# Reviewing a minibinder for a bacterial DUF86 domain-containing protein

Target sequence: MNDRIRKSFLDIISASEEINDFVKDKTFSEFEQSRLLQKALEREFEIVGEALYRIKRIDEEILASVSEYQRIIGFRNILAHGYDIIDERLVWDAVTKHLPVLIKEINHILTT

Starting binder, 68 residues: SARLAKLRRDFEAIKGLSPDEQKARLKAIAKDYKAEGLTQESLLDIAEVAAEFLDQSVVDFVLEELKQ

The predicted pose of the binder on its target:
Amino acid sequence: MNDRIRKSFLDIISASEEINDFVKDKTFSEFEQSRLLQKALEREFEIVGEALYRIKRIDEEILASVSEYQRIIGFRNILAHGYDIIDERLVWDAVTKHLPVLIKEINHILTT
Amino acid sequence: SARLAKLRRDFEAIKGLSPDEQKARLKAIAKDYKAEGLTQESLLDIAEVAAEFLDQSVVDFVLEELKQ
Repeated sequence: MNDRIRKSFLDIISASEEINDFVKDKTFSEFEQSRLLQKALEREFEIVGEALYRIKRIDEEILASVSEYQRIIGFRNILAHGYDIIDERLVWDAVTKHLPVLIKEINHILTT
Repeated sequence: SARLAKLRRDFEAIKGLSPDEQKARLKAIAKDYKAEGLTQESLLDIAEVAAEFLDQSVVDFVLEELKQ
């Protein structure tokens, strides 16, 4: 595996670990009421999406087993453009439902 | 979905054009999507397909057009 690709996958894992620490023992209601937590998660998802974009530019074929990579890159672009996402449920679902799948897929790539 | 399929056709049809030509076409396409009523789901679909087909500077352009 190319060293730049491995570094980018590890960056995603690190950002994901920080997200999990931030939301540990939090409810959606607590997230919805915390602009600090909302901004922290948005920043972490920008890091994740940018890392996936870097991998895509180097070797998109390695992302064949990352089921949602183009959607995550698209989501990063929305966040970077400051869209007023009224429904914070989308960000919360990304953390609680989609991020664990991404981590599992990346760990599989890194161990095989 | 029918929306993702249409988006892919629209963006694939312009991907070989110059950035200036892409921006001109995307101005009209973005106007149509706004007239249909942007939802968070449709915005995510647009952003996903744009990232798939277009260089970042053009992706940035279309996302700013949808805001207006």

The binder's helices 3 and 4 face a mostly helical site. On the target, F75, I78 and L90 form a hydrophobic patch beside a loop carrying Y83, I85, I86 and D87, while K56, Q70, R71, N77 and H81 offer polar contacts. Every structure and binding effect here is computed, and none is measured.

Each round mutates the template, the best binder so far.

## The middle of helix 3 and the end of helix 4

In round 1, L43D/E48R is predicted to reduce binding sharply. On helix 3 of the template, L43 rests on target I78 and Y83, and E48 forms a salt bridge with target R71. The mutant cannot be placed reliably. Burying a carboxylate and facing arginine with arginine could each be responsible.

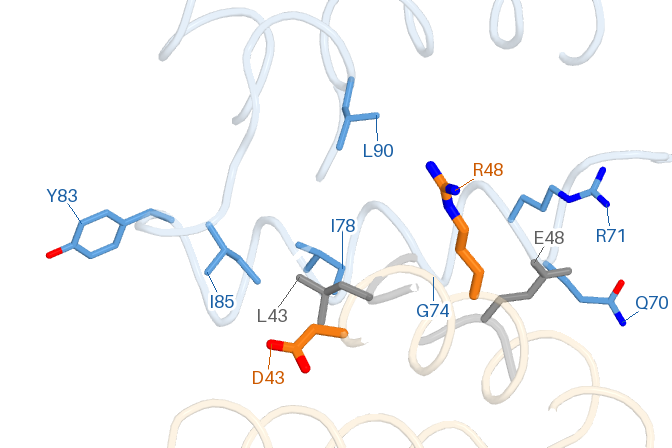
L43D/E48R near target R71, I78 and Y83, with old side chains gray, new ones orange and target residues blue. Each close-up shows one of several predicted models, with close polar atoms joined by dashes; only those that persist from model to model count as bonds in the text.

Bottom line on round 2, E64Q/L66F: poorer predicted binding. Binder E64 hydrogen-bonds to target H81, whereas Q64 only grazes H81 and Y83. Binder position 66 skims target Y83 as either residue, so the lost hydrogen bond is the likelier cause.

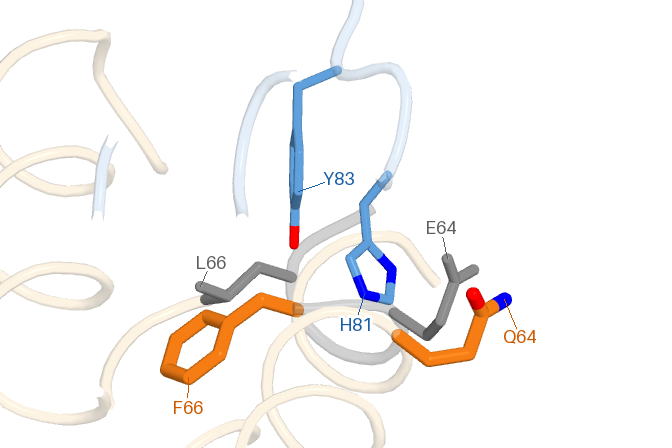
E64Q/L66F beside target H81 and Y83.

## The start of helix 3

Against the template, round 3's Q40Y/L43M is computed to be far worse. Binder Q40 lies on target D87 and L90, and tyrosine extends that reach to F75, I85 and I86. M43, however, keeps only target Y83 and lets go of I78. Flexible methionine may fill this spot less well than branched leucine.

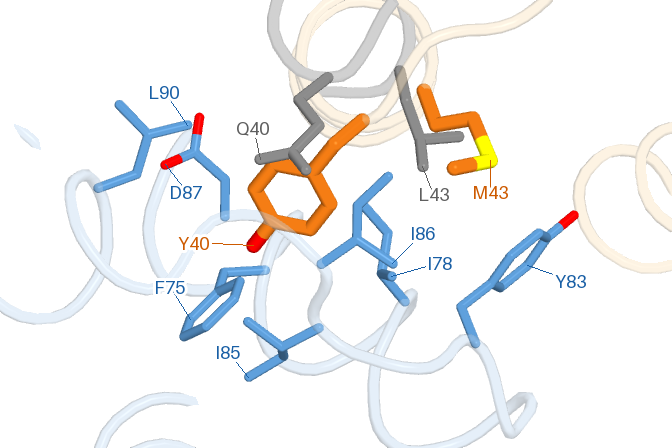
Q40Y/L43M with target F75, I78, Y83, the I85–D87 loop and L90.

Round 4's Q40I/E48D likely makes a much looser binder, according to the prediction. I40 trades target D87 and L90 for I85, and the shorter D48 loses the salt bridge to target R71. Binder A47 and A51 also lose their contacts, which suggests that helix 3 has shifted. The right charge at 48 may be insufficient without glutamate's reach.

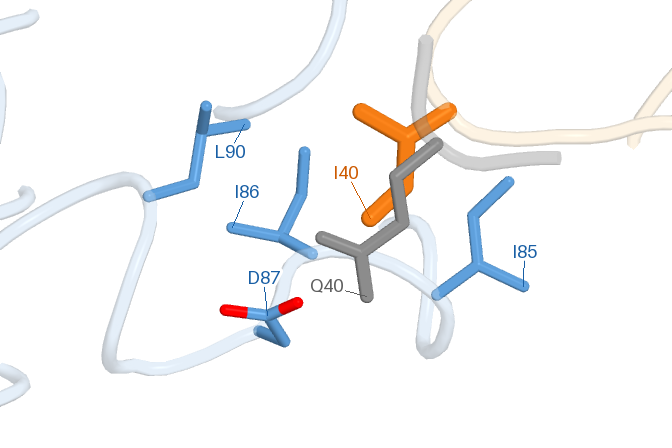
Q40I beside target I85, I86, D87 and L90.

## Along target I78 and N77

In round 5, Q40N/L43D is predicted to weaken binding greatly, and no dependable complex emerges. Asparagine shortens the side chain that met target D87 and L90, while aspartate again replaces the leucine on target I78 and Y83. The shared result with round 1 suggests that this hydrophobic spot rejects an acid.

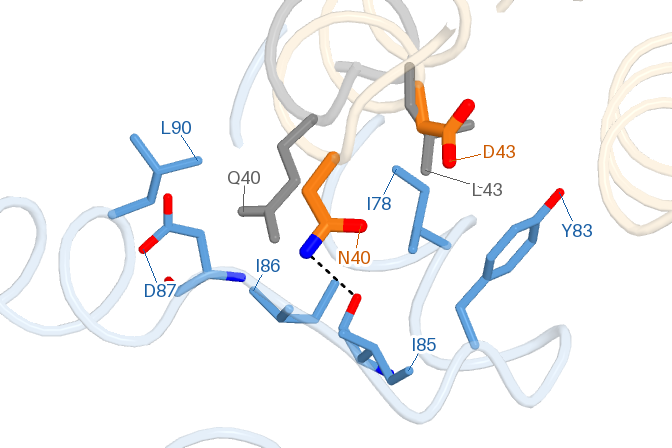
Q40N/L43D near target I78, Y83, D87 and L90.

For round 6, L4K/E36Q/L44W/A51S, the bottom line is improved predicted binding. W44 keeps leucine's contacts with target F75, I78 and L90, and now also lies against R71 and hydrogen-bonds to its backbone. S51 retains the backbone bond to target K56 and adds a hydrogen bond to N77.

On helix 1, K4 brings a like charge near target R71, and Q36 on helix 2 makes no lasting contact. The new hydrogen bonds are a plausible explanation, but no mutation is isolated. All four enter the template.

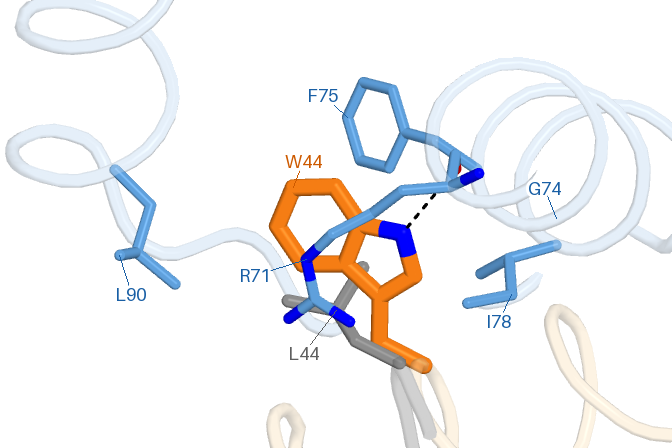
L44W among target R71, G74, F75, I78 and L90.

Round 7's A47V/L63Y comes out far worse than the new template in the prediction, with no trustworthy placement. Binder A47 sits against target G74 and I78, where a branched side chain probably lacks room. Binder L63 lies on target N77 and H81, and tyrosine may crowd them.

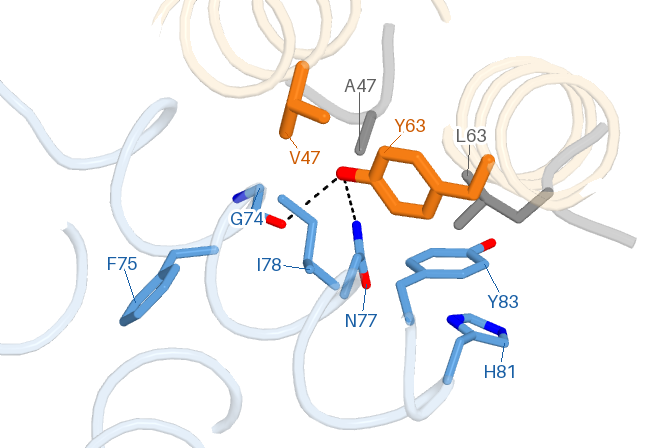
A47V/L63Y near target G74, N77, I78 and H81.

Round 8's E48Y/D55Y/L63K/K67N is expected to make the binder far looser, and its position on the target is unresolved. The mutations remove the acid paired with target R71, charge the side chain lying on N77 and H81, and shorten the lysine that reaches the H81 backbone. Binder D55, in a loop, has no steady contact to lose. The blame cannot be divided.

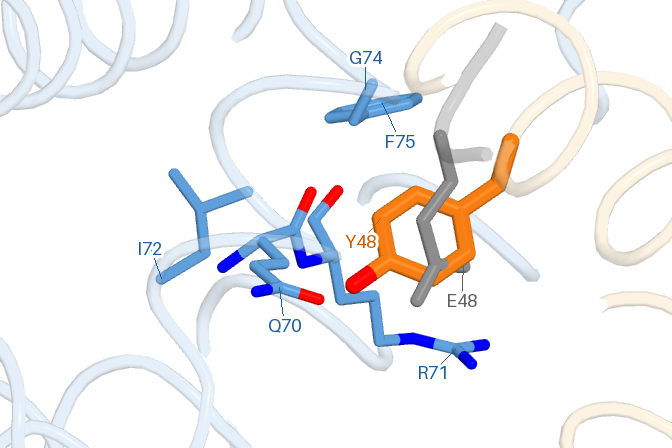
E48Y near target Q70, R71 and G74.

In round 9, Q40L/W44L/L54F/Q56E is predicted to cut binding severely. L44 keeps the packing but cannot hydrogen-bond to the target R71 backbone. L40 adds contact with target I85 and L90, and F54 stays clear of the interface. On helix 4, E56 exchanges the hydrogen bond to target N77 for a salt bridge with R76 and contact with Y53. These gains and losses do not clearly explain so large a drop.

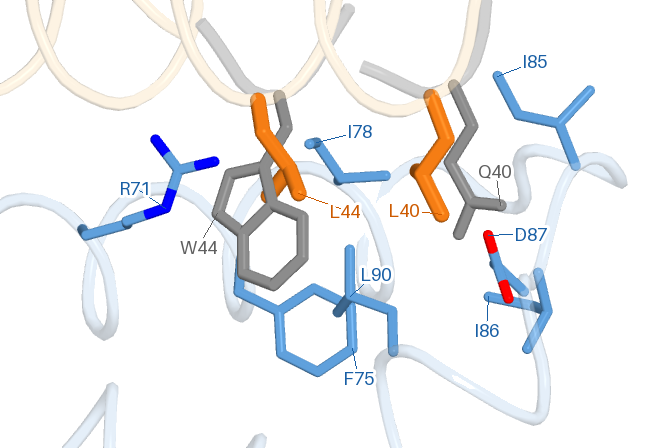
Q40L/W44L with target R71, F75, I78, I85 and L90.

The verdict on round 10, A47Q/E52Y/Q56I/D60Y: much poorer predicted binding, without a credible complex. Glutamine at 47 probably crowds target G74, and tyrosine replaces the E52 that lies on target Q70. The other mutations remove the side chains that hydrogen-bond to target N77 and H81.

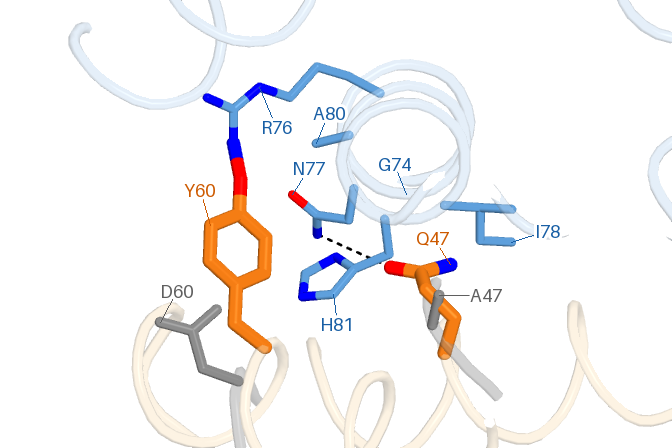
A47Q/D60Y near target G74, N77, I78 and H81.

## Target F75 and the neighboring loop

Compared with the template, round 11's E12K/L38M/W44L/S51A is computed to be about equivalent, and it is not kept. K12 and M38 make no steady contact. L44 loses target R71 and L90, while A51 gives up the bond to N77 and touches I73. Binder L43 and L63 pick up contact with target I85 and Y83 respectively, perhaps compensating. W44 and S51 therefore look dispensable here, which cautions against crediting them alone for round 6.

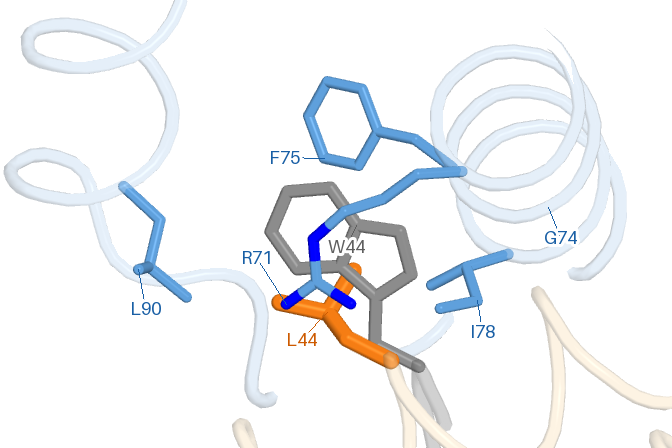
W44L among target R71, F75, I78 and L90.

Round 12's Q40A/F53I likely makes a tighter binder, by the prediction. A40 touches target I86 instead of D87, and binder L43 gains I85, although binder K67 no longer packs against target H81. Alanine may let helix 3 settle against the loop. Position 53 has no steady target contact as either residue, but could act through the binder's own fold. Both mutations are carried forward.

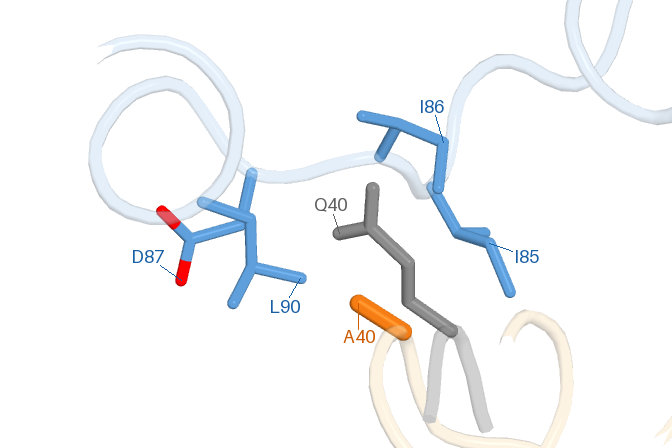
Q40A beside target I85, I86, D87 and L90.

In round 13, A40F/L43F/W44H/E64Y is predicted to reduce binding heavily. F40 reaches target F75, I78 and L90, and F43 keeps leucine's partners. H44 hydrogen-bonds to target R71 but loses L90, while Y64 loses the bond to H81. Adjacent rings may compete for space, and the loss at H81 echoes round 2.

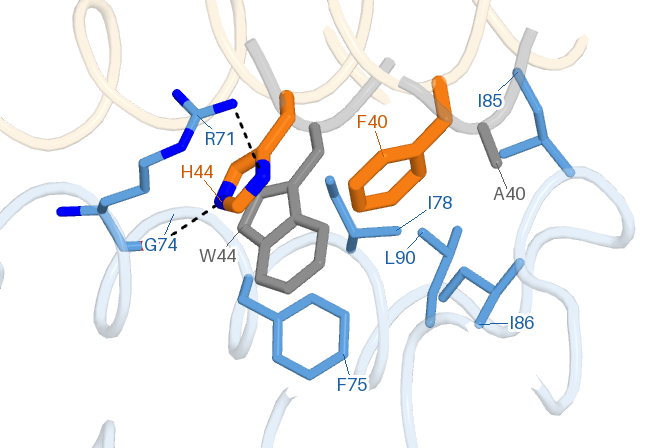
A40F/W44H with target R71, F75, I78, I86 and L90.

## The flanks of the site

Bottom line on round 14, Q56Y/D60Y: far poorer predicted binding. Y56 hydrogen-bonds to target R76 and N77 and leans on Y53. Y60 still touches target H81 but no longer hydrogen-bonds to it, and binder V59 comes away from target N77. The bulky rings may prevent helix 4 from lying close.

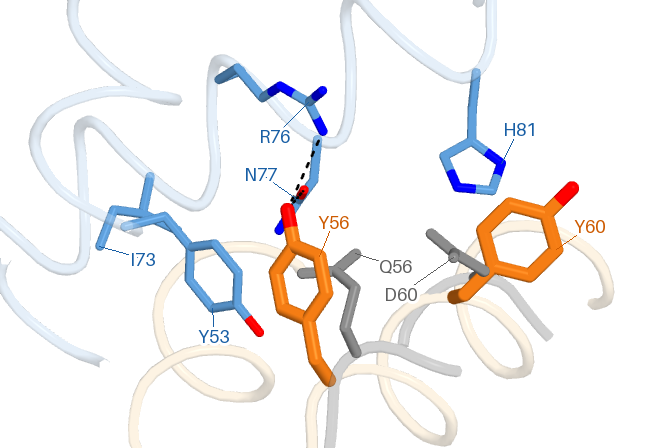
Q56Y/D60Y beside target Y53, R76, N77 and H81.

Round 15's A5E/A40F is modelled as roughly level with the template, which stays in place. E5 on helix 1 makes no steady contact. F40 keeps target I86 and spreads over F75, I78, I85, D87 and L90 without a net gain. Position 40 can apparently hold a ring, so round 13's drop probably involves its other mutations.

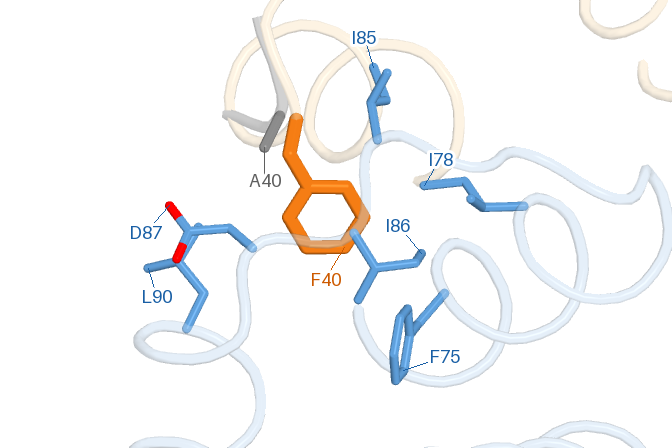
A40F with target F75, I78, the I85–D87 loop and L90.

Round 16's E48N/K67V is expected to leave the binder much looser, with no reliable placement. Asparagine cannot form a salt bridge with target R71, and valine's side chain cannot hydrogen-bond to the target H81 backbone. Either loss could matter.

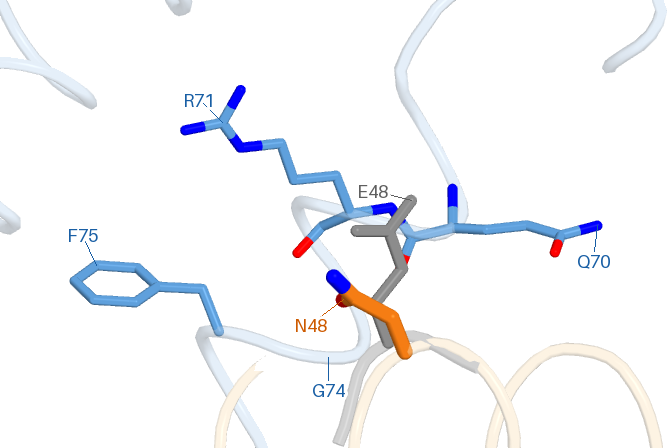
E48N near target Q70, R71 and G74.

## What the target wants

The best design comes from round 12. It carries L4K/E36Q/Q40A/L44W/A51S/F53I, has a confidently modelled interface, and is predicted to bind better than the start.

Final binder: SARKAKLRRDFEAIKGLSPDEQKARLKAIAKDYKAQGLTAESLWDIAEVASEILDQSVVDFVLEELKQ

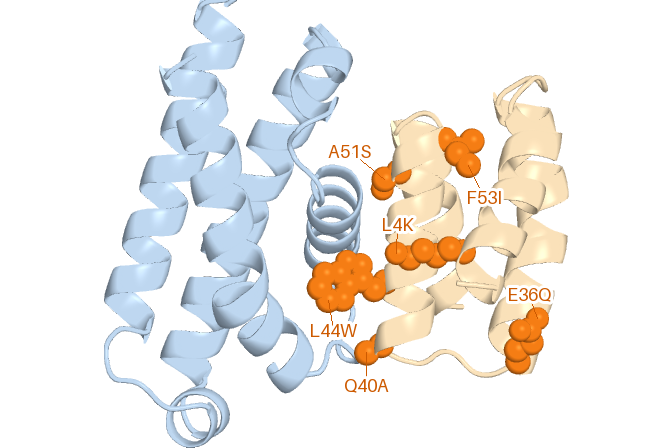
The final complex, with the target pale blue, the binder pale orange and side chains that differ from the start as orange spheres.

On binder helix 3, the predictions favor leucine at 43 and tryptophan or leucine at 44 over the target's hydrophobic patch, with a small alanine at 47 against G74. They favor glutamate at 48, joined by D45, opposite target R71. Position 51 accepts serine or alanine, and position 40 accepts alanine or phenylalanine, with no evident reward for extra contact.

On binder helix 4, they favor Q56 bonding to target N77, L63 lying across N77, H81 and Y83, and D60, E64 and K67 hydrogen-bonding around H81.

Because mutations always come in groups, these preferences are inferences. The predictions argue against an acid at 43, bulk at 47, a shorter or non-acidic residue at 48, and trading the hydrogen bonds around target H81 for aromatic bulk.